Scientist: The surface this binder is meant to cover takes in a helix, strands and loops of a JAB domain-containing protein from the TACK group. The binder is a 71-residue minibinder.

The target sequence is: MKVSMGRMLLEAMLGLAREQHPHEVVLLLRGRTKGDTVRVEDFLVPPLAVGGSGFAEFPLHMLPIDFSIVGTAHSHPSGVLRPSVGDLNHFYGRIMILLAHPYTLTKAAAFNARGERLPIEVRD

The starting binder is: QRRRIKRLIRILMAAIRQLRQYLDAAKNGGPHKPDHDHDVEEIRRMIRFLMKLLQKLIRKLAEEERDEKQQ

Backbone model:
Amino acid sequence: MKVSMGRMLLEAMLGLAREQHPHEVVLLLRGRTKGDTVRVEDFLVPPLAVGGSGFAEFPLHMLPIDFSIVGTAHSHPSGVLRPSVGDLNHFYGRIMILLAHPYTLTKAAAFNARGERLPIEVRD
Amino acid sequence: QRRRIKRLIRILMAAIRQLRQYLDAAKNGGPHKPDHDHDVEEIRRMIRFLMKLLQKLIRKLAEEERDEKQQ
């Protein structure tokens, strides 16, 4: 399984994470699965959790049903480009993209529900 | 190229609209004032960034349109 997405979309997500640093950002990913490829086409800002969780800790189990949601992205201000146990326990969709400080193109990575890294094909 | 810029503009406009709705909800009645103020600041920061990026994309779209006419 691999991930495909546009460069400008990925750069926008990295830029948002950079602007929010050191606060975490969480995004929903919209797209399609075609064969062994997950094509990421858009991102959405998830509903804000009320009651003290903050934006970065949105409870994923309360996401609305949307069949075009292929996964999530979130930022790691620590710079660690690997999912935590907590990230995997809250895995949603087919893919998880991590955006790690300092939020360059090389600090973006995709993972499956088992925490195995997936290649990202970045389209120009 | 223009098609990808236009798509991203739509994505950013939708995100800004959603964040403005969250900002209005936060102002109208969160029970937790300290968390409420932090959430409001975070939402405003995101809106400012997205508006700046939107502005840059609109300028880039105009530049590409001008460059095409010079060919």
């Amino acid at each position: 399984m691999k991930v495909s997405m546009g460069r400008m979309l990925l750069e926008a997500m990295l830029g948002l994470a950079r602007e929010q640093h050191p606060h975490e950002v969480v995004l929903l990913l919209r797209g399609r699965t075609k064969g062994d490829t997950v094509r990421v086409e858009d991102f959405l800002v998830p509903p804000l959790a009320v009651g003290g969780s903050g934006f970065a800790e949105f409870p994923l189990h309360m996401l609305p049903i949307d069949f075009s949601i292929v996964g999530t992205a979130h930022s790691h201000p620590s710079g660690v480009l690997r999912p935590s146990v907590g990230d995997l326990n809250h895995f949603y969709g087919r893919i998880m993209i991590l955006l790690a400080h300092p939020y360059t193109l090389t600090k973006a990575a995709a993972f499956n529900a088992r925490g195995e890294r997936l290649p990202i094909e970045v389209r120009d | 190229q223009r098609r990808r810029i236009k798509r991203l503009i739509r994505i950013l406009m939708a995100a800004i609209r959603q964040l403005r709705q969250y900002l209005d909800a936060a102002k109208n009645g969160g029970p937790h004032k300290p968390d409420h103020d932090h959430d409001v600041e975070e939402i405003r920061r995101m809106i400012r960034f997205l508006m700046k990026l939107l502005q840059k994309l609109i300028r880039k779209l105009a530049e590409e349109e001008r460059d095409e006419k010079q060919q």

Colleague: Every structure and binding outcome here is computed, not measured. Each variant is built on the running best and compared with it.

Scientist: If the binder replacements I11->W, L19->Q and F49->H were made, would predicted binding suffer?

Colleague: Yes, it would. Positions 11 and 19 lie in the binder's first helix and 49 in its second. Neither the starting design nor this variant docks reliably, so contacts cannot explain the drop, and no single replacement can be blamed.

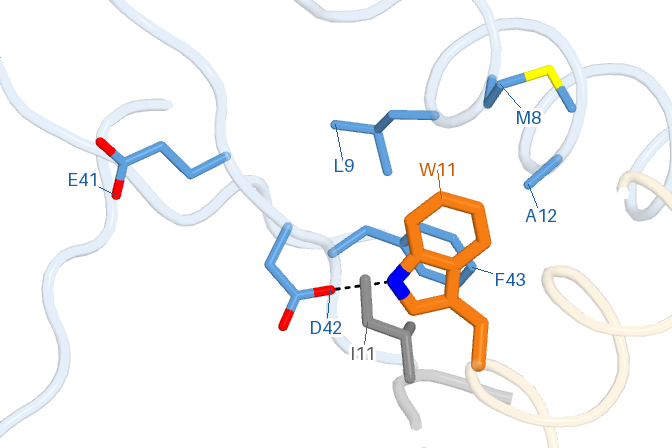
Binder I11->W near target M8, L9, D42 and F43, with the old side chain gray, the new one orange and target residues blue. Throughout, dashed lines are the polar contacts of just the one model drawn; the discussion ignores those that don't recur across predictions.

Scientist: Does L12->F, in the first helix, help or hurt?

Colleague: It hurts, in the prediction. Phenylalanine is bulkier and more rigid than leucine, but the binder's placement stays uncertain, so the cause is unclear.

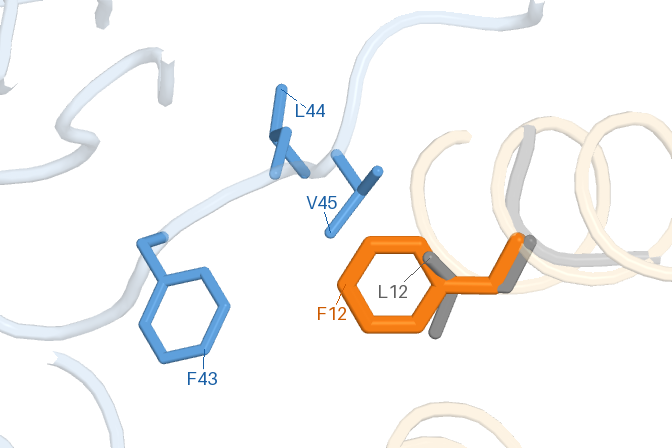
Binder L12->F near target F43, L44 and V45, with the old binder laid onto the new pose.

Scientist: I'm deciding whether to order the variant with I5->G, Y22->R and F49->L. Is it expected to bind better or worse than the running best?

Colleague: Worse; predicted binding drops. It removes an aromatic ring from each helix and puts glycine, which tends to loosen helices, into the first. Again no dependable docking emerges to explain the result. The starting design remains the running best.

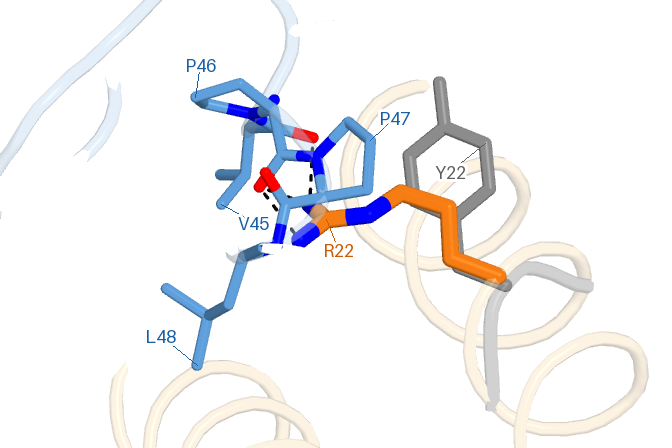
Binder Y22->R near target V45 to L48, with the old binder laid onto the new pose.

Scientist: Should I prioritize I43->Y when choosing which binders to make?

Colleague: Yes; predicted binding rises sharply, and the binder now settles into a definite position. Its new Y43, in the second helix, rests against target L48 and hydrogen-bonds to that residue's backbone. Tyrosine offers both a broad ring and a hydroxyl, which plausibly lets it anchor this loop where isoleucine cannot. This variant becomes the running best.

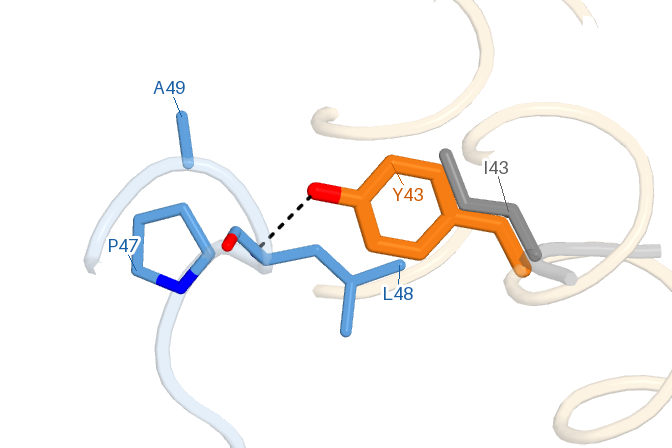
Binder I43->Y beside target P47, L48 and A49.

Scientist: Which direction does predicted binding move with F49->W?

Colleague: Downward. Binder F49 lies against G15, L16 and E19 on the target helix, and tryptophan touches the same residues. The contacts don't explain the loss, though the larger ring may fit less comfortably over the shallow spot at the glycine.

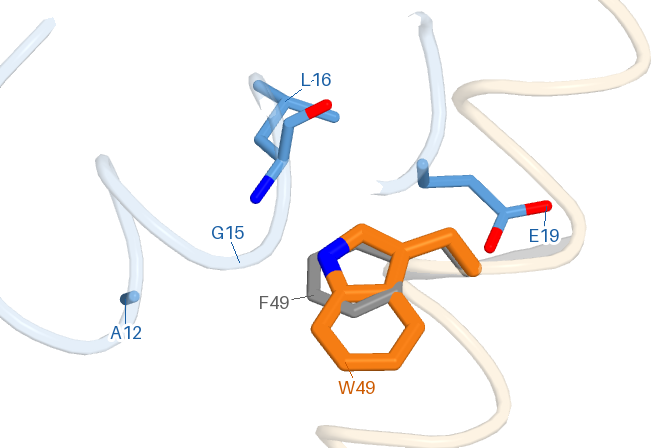
Binder F49->W against target G15, L16 and E19.

Scientist: If L8->F were made, would predicted binding suffer?

Colleague: No, it would hold about steady. Either side chain, from the binder's first helix, meets target M8, L9 and A12. Meanwhile binder I5 leaves target M8, binder I11 leaves target F43, and binder R7 loses its salt bridge to target D42. The ring seems to be tolerated without net gain, so the leucine stays.

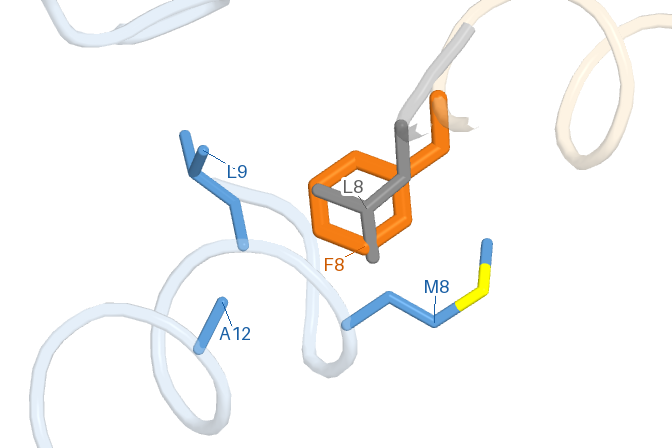
Binder L8->F beside target M8, L9 and A12.

Scientist: Does combining D39->L, Y43->L and L53->V help or hurt?

Colleague: It hurts predicted binding badly. In the running best, these second-helix residues reach two sites: binder D39 and Y43 touch target L48, and binder L53 touches target A12. The variant has no reliable placement. Losing the tyrosine is a likely cause, given its effect alone, but the other replacements may contribute.

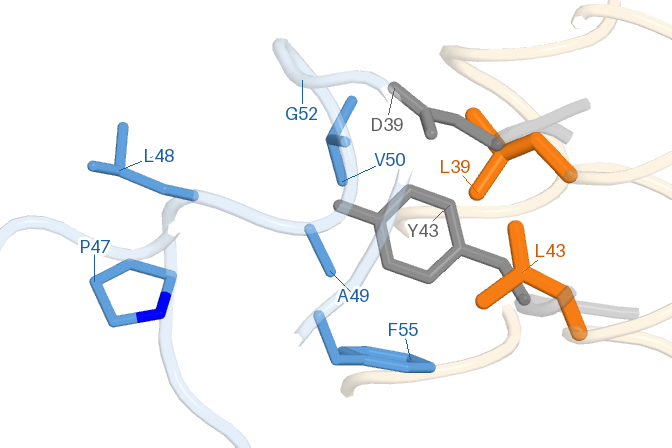
Binder Y43->L and D39->L near target P47, L48, A49 and V50.

Scientist: Suppose I order the R45->Q variant. Better or worse than the running best?

Colleague: Worse, by the prediction. Binder R45, in the second helix, only grazes target E19, Q20 and H23, and glutamine keeps faint contact with E19 and Q20. Such light contacts explain little, but removing a positive charge near the acidic E19 may cost some attraction.

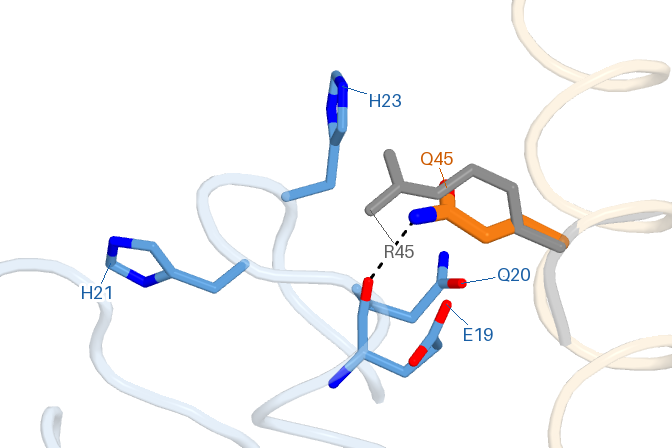
Binder R45->Q near target E19, Q20 and H23.

Scientist: Does the variant with Y43->M, M46->F and F49->Y deserve priority?

Colleague: No; predicted binding falls steeply. Beforehand, binder Y43 holds target L48, binder M46 lies against target L16 and Q20, and binder F49 covers the target helix around G15. Afterward, the complex is too uncertain to assign contacts. Methionine cannot reproduce the tyrosine's hydroxyl bond, but this variant does not separate that loss from the other changes.

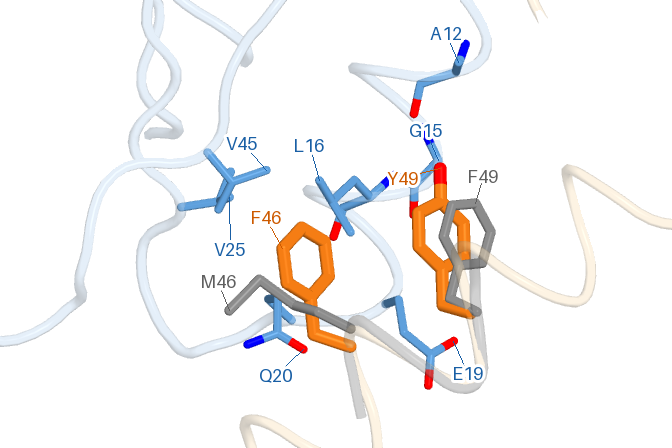
Binder M46->F and F49->Y near target G15, L16, E19 and Q20, with the variant laid onto the earlier design's pose.

Scientist: Which way does Y22->Q move the prediction?

Colleague: Downward, by a large margin. Binder Y22, in the first helix, hydrogen-bonds to the backbone of target V45 and nestles against V45, P46 and P47. Glutamine keeps only the P47 contact. Binder R7 also loses its hydrogen bond to the backbone of target E41, and binder D39 leaves target L48. Aromatic rings sit well against prolines, so a polar group alone is probably a poor substitute.

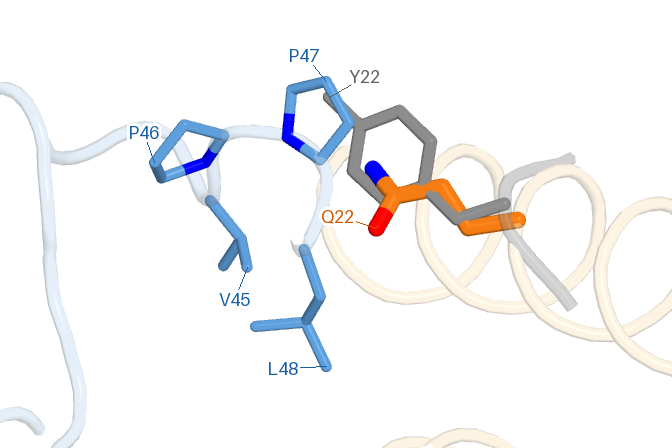
Binder Y22->Q beside target V45, P46 and P47.

Scientist: Would predicted binding suffer with M46->W?

Colleague: Yes, severely. Binder M46 fits against target L16 and Q20, whereas the tryptophan variant finds no trustworthy docking. Methionine is slender and flexible, and a rigid double ring may simply be too large for that space.

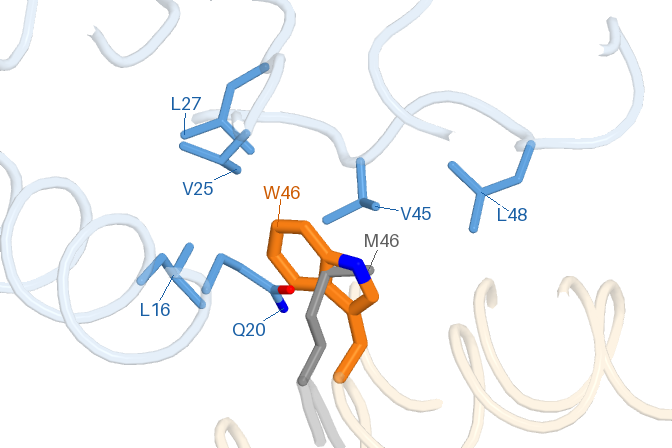
Binder M46->W near target L16, Q20, V25 and V45.

Scientist: Does Y22->R on its own help or hurt?

Colleague: It hurts greatly in the prediction. The tyrosine's hold on target V45, P46 and P47 gives way to an uncertain placement of the whole binder. Arginine and glutamine can both donate hydrogen bonds, yet neither stands in for tyrosine, which suggests that the ring and its positioning of the hydroxyl matter.

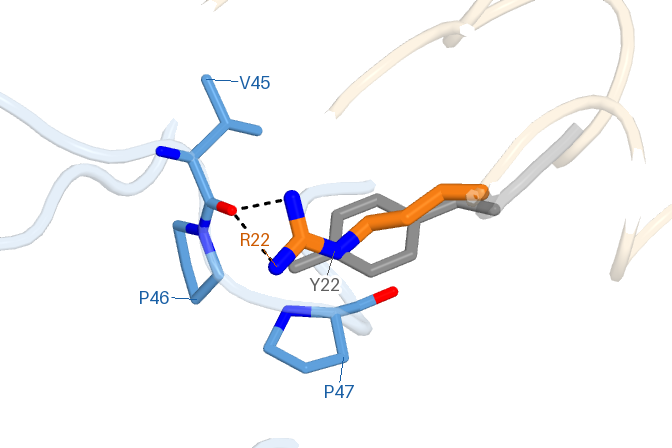
Binder Y22->R near target V45, P46 and P47.

Scientist: I'm weighing an order for A15->V. Is it expected to bind better or worse?

Colleague: Neither; it's about the same. Binder A15, in the first helix, just brushes target F43 and V45. The larger valine makes fuller contact with F43, but binder I11 loses its own contact there. One hydrophobic contact seems to be traded for another, and the alanine stays.

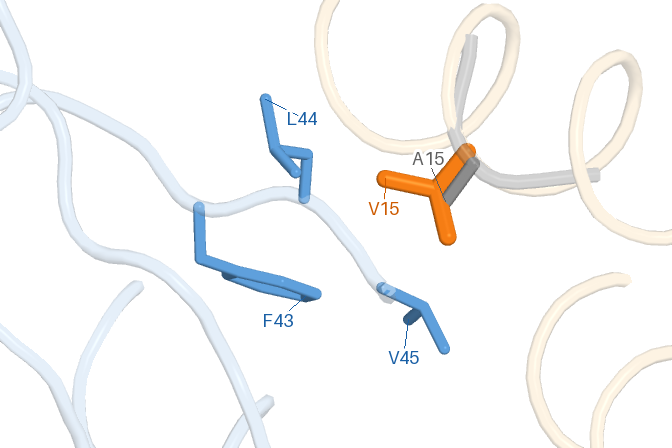
Binder A15->V beside target F43, L44 and V45.

Scientist: Should I prioritize M46->F by itself?

Colleague: No; predicted binding falls a long way. The methionine's contacts with target L16 and Q20 give way to a complex with no dependable arrangement. Phenylalanine is smaller than tryptophan and still fares badly, so this site probably needs a narrow side chain that can bend.

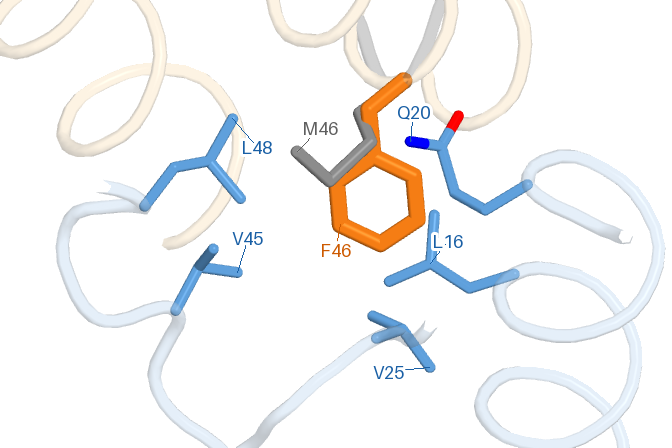
Binder M46->F near target L16, Q20, V25 and V45, with the variant laid onto the earlier design's pose.

Scientist: Where does predicted binding go with I11->K, D39->I and E42->W together?

Colleague: Downward. Binder I11 touches target D42 and F43; lysine forms a salt bridge with D42 but gives up F43. Binder position 39 shifts from target L48 to A49. Binder E42, in the second helix, hydrogen-bonds to target H23 and touches L48; tryptophan instead hydrogen-bonds to target Q20 and the E24 backbone and lies against V25 and V45.

Binder M46 also gains target V25 and V45, but binder R4 loses target D124, and binder R7 loses its salt bridge and hydrogen bond to target E41. Those losses may outweigh the gains, though no replacement can be singled out.

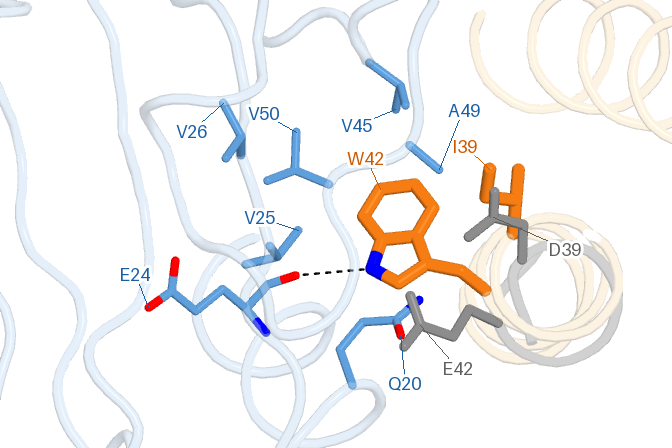
Binder E42->W and D39->I near target Q20, E24, V25, V45 and A49.

Scientist: If only E42->R were made, would predicted binding suffer?

Colleague: No, it would actually improve. The binder's arginine gives up the glutamate's hydrogen bond to target H23 but still touches H23 and L48. It adds hydrogen bonds to target Q20, including one from its own backbone, and to the backbone of target E24. Binder R45 gains a salt bridge with target E19, while binder R4 loses its packing against target D124 and binder R7 its bridge to target D42.

A long, positive hydrogen-bond donor plausibly suits a patch flanked by target E19 and E24 better than another acid does. This variant becomes the running best.

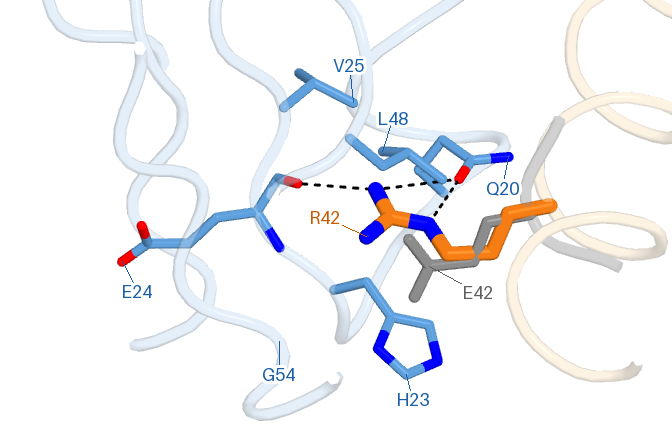
Binder E42->R beside target Q20, H23, E24 and L48.

Scientist: Does combining R4->E, I11->T and D39->A help or hurt?

Colleague: It helps predicted binding. Binder R4, early in the first helix, hydrogen-bonds to the backbone of target D124 but sits close to the like charge of target R123; glutamate makes a salt bridge with R123 instead. Binder T11 keeps the isoleucine's contacts with target D42 and F43 and adds a hydrogen bond to D42. Binder A39 only skims target L48, which the aspartate touches more fully.

Elsewhere, binder L12 gains target F43, and binder R42 loses the bond from its backbone to target Q20. Better charge matching and the threonine hydroxyl are plausible reasons, but the credit belongs to the set, which is carried forward.

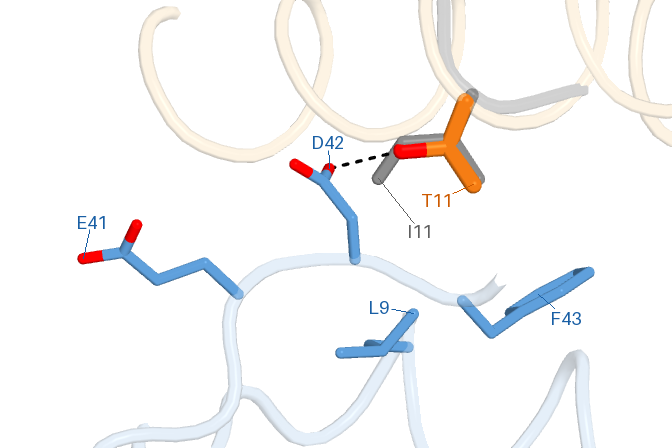
Binder I11->T near target L9, E41, D42 and F43.

Scientist: Which design comes out best overall?

Colleague: That last variant, carrying R4->E, I11->T, D39->A, E42->R and I43->Y. It is predicted to bind far better than the starting design, with a confidently modelled interface.

Its sequence is: QRREIKRLIRTLMAAIRQLRQYLDAAKNGGPHKPDHDHAVERYRRMIRFLMKLLQKLIRKLAEEERDEKQQ

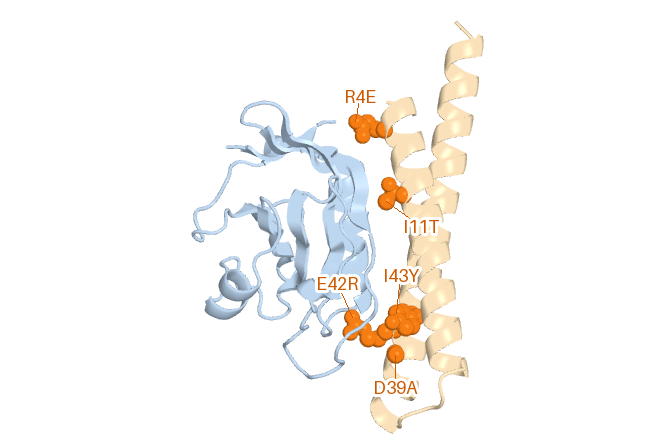
The whole final complex, with the target pale blue, the binder pale orange and side chains that differ from the start as orange spheres.

Scientist: So what does this target want from a binder?

Colleague: The predictions favor tyrosines at binder positions 22 and 43, each laying its ring against the target loop from V45 to L48 and hydrogen-bonding to its backbone. Along the target helix, they favor flexible methionine at binder 46 and phenylalanine at 49, supported by binder I5, L8 and L53. Binder L12 and L19 cover target F43 and V45.

Around these, they favor matched polar partners: binder R42 for target Q20 and the E24 backbone, binder R45 for target E19, and binder R7 for target E41 and D42. Binder E4 facing target R123 and binder T11 facing target D42 are supported only as a set with binder A39.

The predictions argue against replacing either tyrosine, putting aromatic rings at binder 46, enlarging 49 to tryptophan or removing the charge at 45. Extra bulk at binder 8 or 15 brings no predicted gain.